# A nanobody against a Cystobacter immunity protein

## The starting design and its footprint

The starting design is a 119-residue nanobody that grips its target mainly through its CDR3 loop. The target is the Immunity MXAN-0049 protein domain-containing protein of Cystobacter ferrugineus, possibly a single domain of it. All structures and binding effects described here are calculated, and none is measured.

Target sequence: MARYFELMDDRQSTSRWHLGVPVDEQGQEIDPWQFKHGRWIDLEGVPRFPLDVRGDPLDYCWAAFSIPVVHERVVQLFERMDVRDVQFIPVRIEGNEEPCFILNALRIIQCIDDARCRRVEYWKPEDDRPDKLGQYRVVSGLRIDLAKVGDARVFRPWGWRVALIVSEDLKQAMDAEGITGTRFVEV

Starting nanobody: EVQLVESGGGVVQPGGSLRLSCAASGSISSDYYMAWYRQAPGKQRELVALIKSDGSIKSADSVKGRFTISRVNAKDTVYLQMNSLRPEDTALYYCYMRQIVKYSILWYWGQGTLVTVSS

Folding the sequences together gives this model.
């Protein structure tokens, strides 16, 4: 069976840059949560990321709110492998001329294997969040049920959309290409 | 949605020539490029040549001087003229298109056309 990995950003480099909350062309903050809904987004204008901390650029990084921002090298890799179910949205990063993009995963899969996770908690009615009922409030030691993911290459778990999951072949391709800034944890 | 249709593949002897064509149809923006990639058995898909909407061209070193990508009369059709063909050029040749719309990269692959160079 194919293996899967949660894709996170590398936290060990102390010289890396840190991107802030994206703004529109008028300087108004853009809703940072829209990039976790598994839906195609039609923005007006090109999002702009402030550089909260100067440092070495990364090919893959989390901006504020864990928004995945990628360099053109990542986009080209996905294209060569014909990785579908993603939208790449052009962005500008303060002081950076290289082409960069938000990676918007378009697929949500109900795949969390509660029994294998270290800990799960659900939103309860007494939490007064009816929009969240049935979803996860906490997931640690994330594990997924491989029978539910099929041949998916990139997706977010239903009910725990802060996680971005990639297939092993995609992880291996990113490693072989030398994509900087990634951190993978098997799920 | 864009569709790409390749044609012109076939069997040819070493030193021969073939001309591939790829027609793009559908909703095509003014900001795009088209390319030919190839994939030989057991190998990864590799870029052969590309042409941007402004006419600029890039080719792989392995085909420079032998293969020429072109576009005719501002059509959404590109050609790959392949001269001095060698057995190592045997591959499935794919048309590729990337377009950039206001908010997204969209990319498209054709089904491929087979080129076989053998005596």

Numbering runs sequentially along each chain, without an antibody scheme. At a target helix, binder Tyr96 hydrogen-bonds to Glu79, and binder Arg98 forms salt bridges with Glu72 and Glu79. Binder Tyr103, Ser104 and Leu106 lie along the target loop running from Trp40 to Gly45, while Ile105 meets a target strand at Phu88's position. Binder Trp107 and framework Trp109 settle near target Glu79 and Asp82.

Each candidate is built from, and compared with, the best design so far, called the parent sequence.

## CDR3 along the target's strand and loop

What happens with tyrosine in place of binder Ser104, leucine in place of Ile105 and phenylalanine in place of Trp107?

Prediction: Computed binding goes down sharply. In the parent sequence, Ser104 hydrogen-bonds to target Gln87, Ile105 rests against target Phe88 and Phe101, and Trp107 hydrogen-bonds to target Asp82. Phenylalanine lacks tryptophan's ring NH, but the candidate cannot be placed reliably, and no single mutation can be blamed.

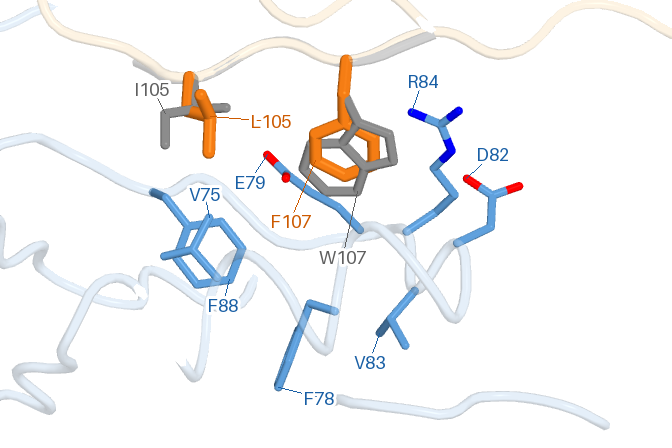
Binder Trp107 to phenylalanine and Ile105 to leucine, overlaid on the parent's pose near target Glu79, Asp82 and Phe88, with old side chains gray, new ones orange and target residues blue. Dashes in these pictures mark polar contacts in a single prediction; the description keeps to bonds found in a majority of the models.

What does methionine in place of binder Ile105 do alone?

Prediction: Computed binding goes down. Isoleucine touches target Phe88 and Phe101 and makes a backbone-to-backbone hydrogen bond with Phe88, whereas the methionine candidate has no dependable placement. Both residues are hydrophobic, so isoleucine's stiffer, branched shape may suit this strand better.

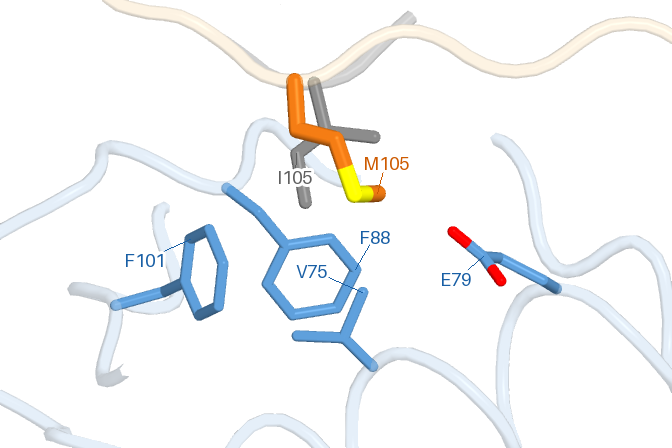
Methionine in place of binder Ile105, near target Val75, Phe88 and Phe101.

How does the binder fare with threonine in place of Lys102, valine in place of Tyr103 and asparagine in place of Ser104?

Prediction: There is a large drop in computed binding. Lys102 has no lasting contact in the parent sequence, but Tyr103 leans on target Leu43 and Glu44, and Ser104 touches target Trp40. The new arrangement is too uncertain to show which mutation matters.

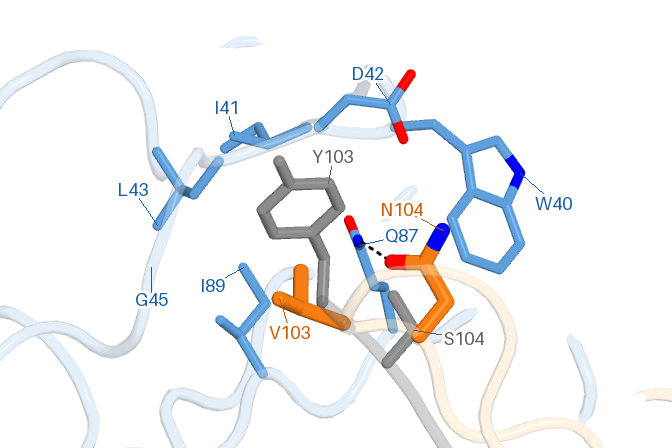
Binder Ser104 to asparagine and Tyr103 to valine, near target Trp40, Leu43 and Gln87.

What about lysine in place of binder Ser56, with tyrosine in place of Ser104 and leucine in place of Ile105?

Prediction: Computed binding goes down steeply, and no clear binding mode emerges. Ser56, in CDR2, makes no regular target contact, so suspicion falls on the CDR3 mutations beside target Gln87 and Phe88.

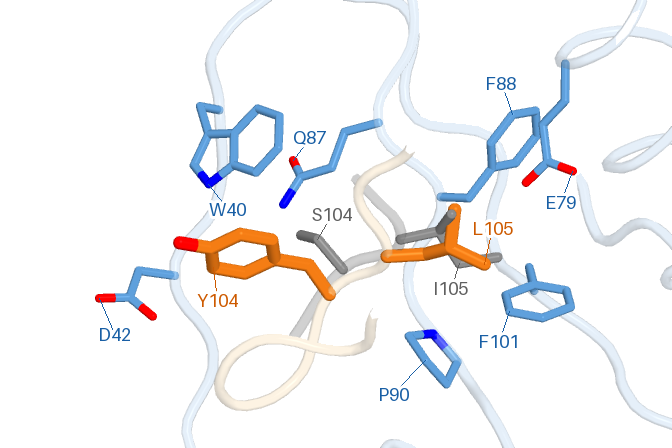
Binder Ile105 to leucine and Ser104 to tyrosine, near target Trp40, Gln87 and Phe88.

What does tyrosine in place of binder Ser104 do by itself?

Prediction: It takes computed binding far down. Serine fits against target Trp40 and hydrogen-bonds to Gln87, while the tyrosine candidate finds no reliable position. Tyrosine also has a hydroxyl, so its bulk is the likely problem. This mutation could account for the losses in both earlier candidates that contain it.

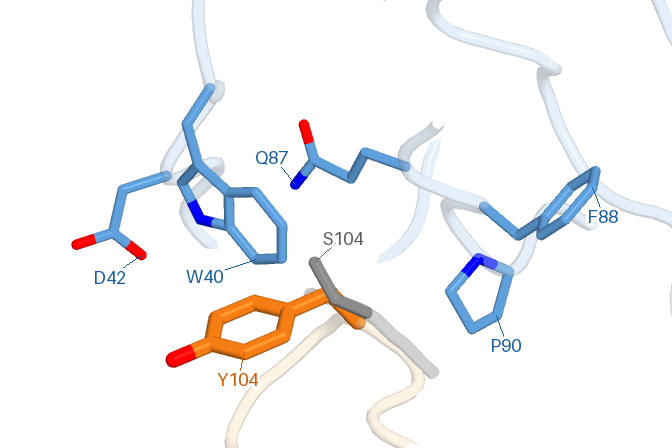
Tyrosine in place of binder Ser104, near target Trp40, Gln87 and Pro90.

What follows from serine in place of binder Lys102, methionine in place of Tyr103 and valine in place of Trp107?

Prediction: Computed binding goes down by a wide margin, and the complex becomes uncertain. Valine is probably too small to cover target Glu79, Arg84 and Phe88 as Trp107 does, though the other mutations may contribute. The starting design remains the parent sequence.

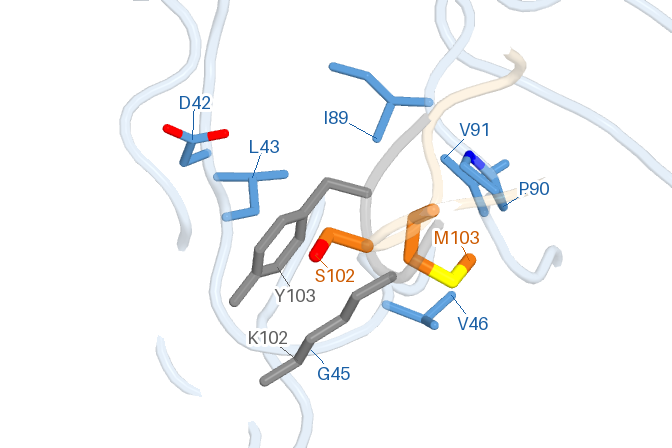
Binder Tyr103 to methionine and Lys102 to serine, overlaid on the parent's pose near target Asp42, Leu43 and Gly45.

What does asparagine in place of binder Tyr103 do?

Prediction: Computed binding goes up sharply. The tyrosine lies against target Leu43 and Glu44, whereas asparagine hydrogen-bonds to the backbone of target Gly45. Binder Trp107 also gains contact with target Val83. A compact amide seems to suit this loop's exposed backbone better than a large ring. This candidate becomes the parent sequence.

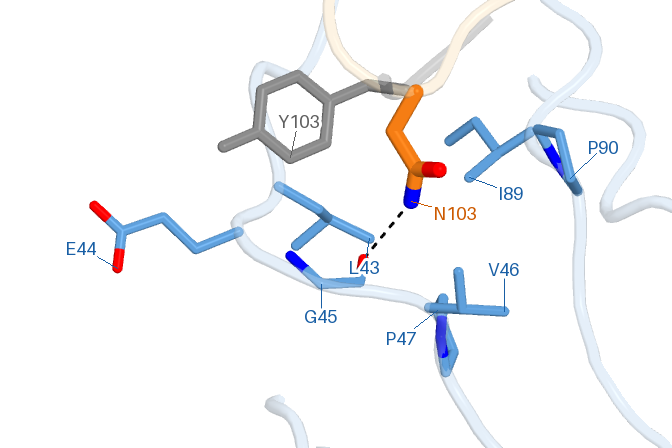
Asparagine in place of binder Tyr103, near target Leu43, Glu44 and Gly45.

## CDR3 side chains between target Trp40 and Arg84

How does glutamine in place of binder Trp107 fare?

Prediction: The result is a steep fall in computed binding. Tryptophan spreads over target Glu79, Val83, Arg84 and Phe88 and hydrogen-bonds to Asp82, while the glutamine candidate has no trustworthy placement. Glutamine can donate a hydrogen bond too, which suggests that the broad ring surface matters.

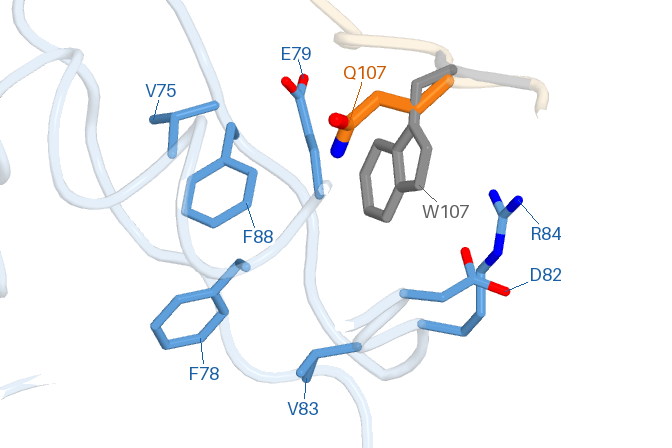
Glutamine in place of binder Trp107, overlaid on the parent's pose near target Asp82, Arg84 and Phe88.

What happens with methionine in place of binder Ile100, leucine in place of Ser104 and valine in place of Leu106?

Prediction: Computed binding goes far down, leaving no well-defined complex. In the parent sequence, Ile100 only grazes target Pro90, while Ser104 and Leu106 both meet target Trp40. Leucine may crowd position 104 as tyrosine seems to, but it is not tested alone.

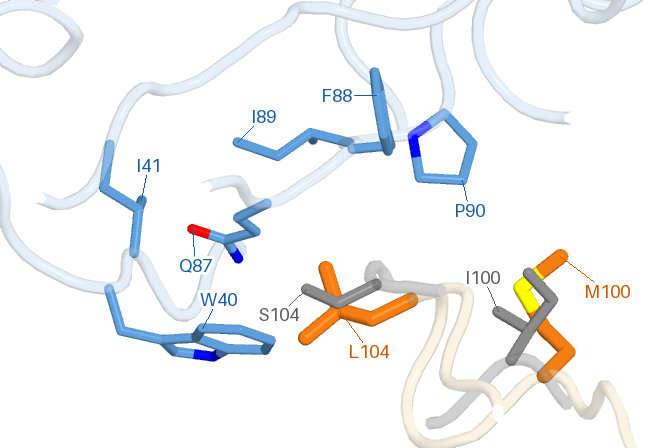
Binder Ser104 to leucine and Ile100 to methionine, near target Trp40, Gln87 and Pro90.

With binder Asn103 present, what comes of tyrosine in place of Ser104, leucine in place of Ile105 and phenylalanine in place of Trp107?

Prediction: Computed binding again goes down heavily. The parent's contacts with target Gln87, Phe88 and Asp82 give way to an uncertain arrangement, so Asn103 does not make up for this combination.

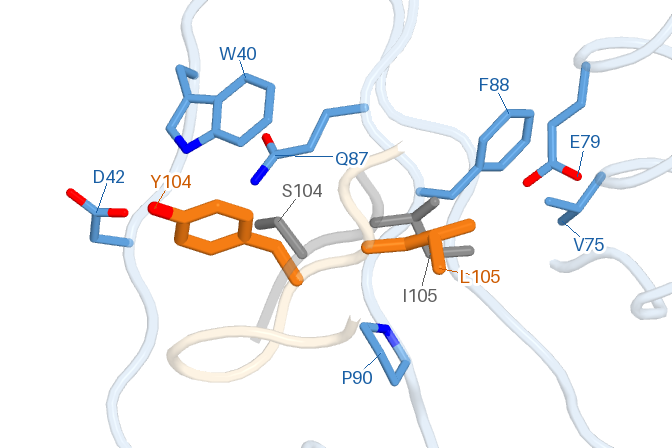
Binder Ser104 to tyrosine and Ile105 to leucine, near target Trp40, Gln87 and Phe88.

What about leucine in place of binder Tyr33, proline in place of Ser104 and glutamine in place of Leu106?

Prediction: This candidate sends computed binding far down and cannot be positioned with confidence. Tyr33, in CDR1, only brushes target Glu72, while the other two original residues meet target Trp40. Proline removes serine's hydroxyl and restricts the backbone, which may distort CDR3, but its effect is not isolated.

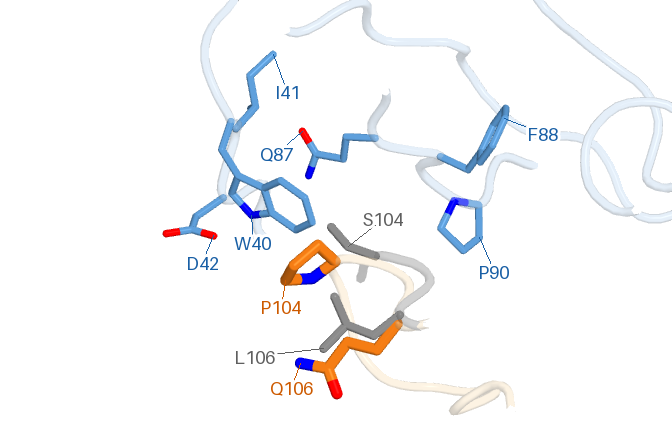
Binder Ser104 to proline and Leu106 to glutamine, overlaid on the parent's pose near target Trp40 and Gln87.

## The target's acidic helix and the loop around Leu43

How does the binder respond to tryptophan in place of Asn103, arginine in place of Ile105 and methionine in place of Leu106?

Prediction: Computed binding goes down. Trp103 trades the hydrogen bond to target Gly45 for one to the Leu43 backbone and lies along Leu43 to Val46. Arg105 keeps isoleucine's contacts and adds salt bridges to target Glu72 and Glu79, while Met106 still touches target Trp40. These contacts do not explain the decline, and they show that a richer interface need not fare better.

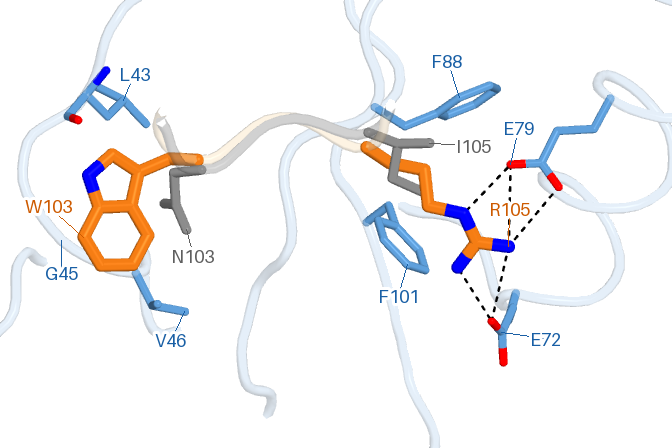
Binder Ile105 to arginine and Asn103 to tryptophan, near target Leu43, Glu72, Glu79 and Phe88.

What comes of lysine in place of binder Tyr33, tryptophan in place of Tyr96 and glycine in place of Ser104?

Prediction: Computed binding goes up. Lys33, like the tyrosine, only skims target Glu72. Trp96 stays against target Glu79 without tyrosine's hydrogen bond, and Gly104 gives up the bond to target Gln87, touching Trp40, Phe88 and Pro90 only lightly.

Nearby contacts shift as well. Binder Val101 meets target Trp40 as Leu106 leaves it, Asn103 moves from target Gly45 to Asp42 and Leu43, and Ile105 loses its backbone bond to target Phe88. Glycine's flexibility may allow this rearrangement, but the gain belongs to the three mutations together. All are carried into the new parent sequence.

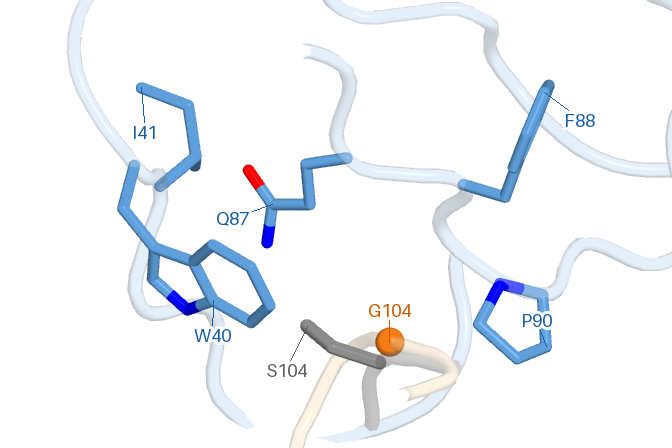
Glycine in place of binder Ser104, near target Trp40, Gln87 and Phe88.

What does methionine in place of binder Asn103 do?

Prediction: Down goes computed binding, by a large amount. Methionine keeps the contacts with target Asp42 and Leu43 and the backbone bond to Gln87, but loses the hydrogen bond to the Leu43 backbone. The decline comes even though binder Ile105 regains its bond to target Phe88 and Leu106 returns to target Trp40. A small polar side chain again appears to suit this position.

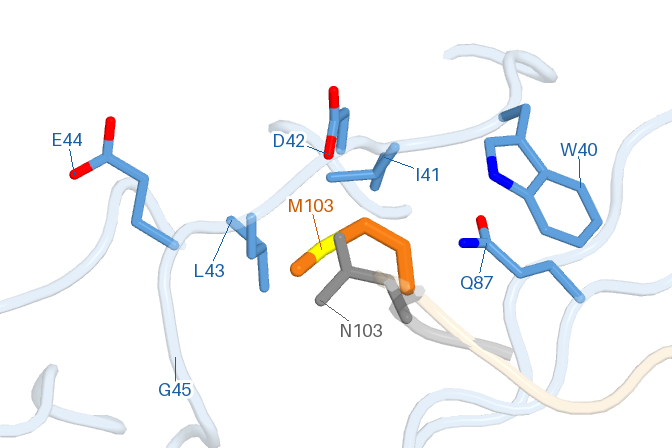
Methionine in place of binder Asn103, near target Asp42, Leu43 and Gln87.

How does asparagine in place of binder Trp96 fare?

Prediction: Computed binding goes down sharply. Tryptophan rests against target Glu79, and with asparagine the binder's position is unresolved. Tyrosine and tryptophan both support a defined complex here, so a large ring may matter more than hydrogen-bonding ability.

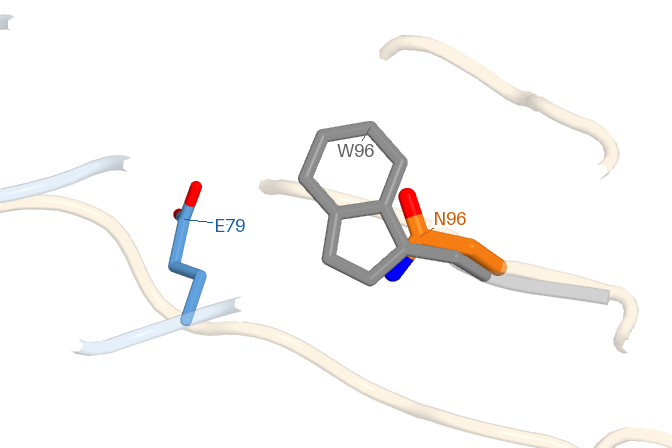
Asparagine in place of binder Trp96, overlaid on the parent's pose beside target Glu79.

What does tryptophan in place of binder Ile100 do?

Prediction: This mutation moves computed binding up. Isoleucine has no persistent contact in the parent sequence, while tryptophan just reaches target Pro90 and Phe101. Binder Lys33 also gains a salt bridge to target Glu72. The direct contact is faint, so the benefit may come partly from how the binder settles. The mutation is kept.

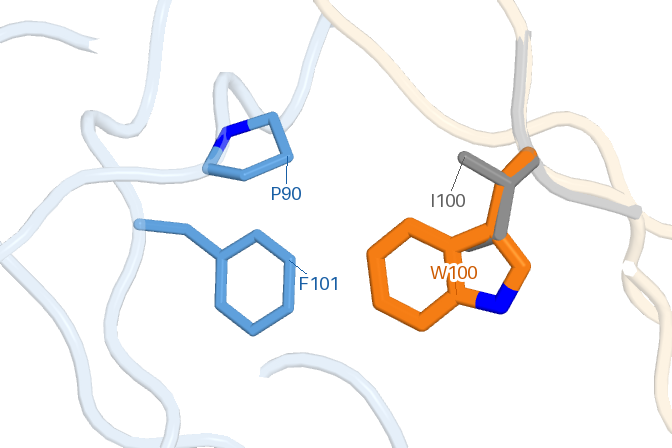
Tryptophan in place of binder Ile100, near target Pro90 and Phe101.

## The whole interface

The best design overall is this last candidate, carrying Lys33, Trp96, Trp100, Asn103 and Gly104. Its computed binding is far above the starting design's, and its interface is modelled with confidence.

Final nanobody: EVQLVESGGGVVQPGGSLRLSCAASGSISSDYKMAWYRQAPGKQRELVALIKSDGSIKSADSVKGRFTISRVNAKDTVYLQMNSLRPEDTALYYCWMRQWVKNGILWYWGQGTLVTVSS

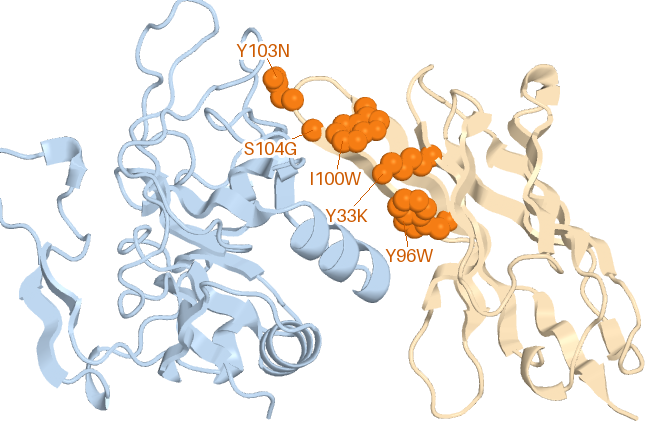
The whole final complex, with the target pale blue, the binder pale orange and the side chains that differ from the start as orange spheres.

The predictions favor large aromatic side chains around the target's helix and the loop after it. Binder Trp96 meets target Glu79, and Trp107 spans target Glu79, Val83, Arg84 and Phe88, supported by Trp109 at Asp82. In the final model, positive charges answer the acidic surface: binder Lys33 and Arg98 pair with target Glu72, Arg98 also with Glu79, and Lys102 with Asp42 and Glu44.

Along the target's Trp40 loop and Phe88 strand, the predictions favor a compact amide at binder position 103, glycine or serine at 104, and isoleucine at 105, with room for tryptophan at 100. They argue against bulk at 104, methionine at 103 or 105, and smaller polar residues in place of the rings at 96 and 107.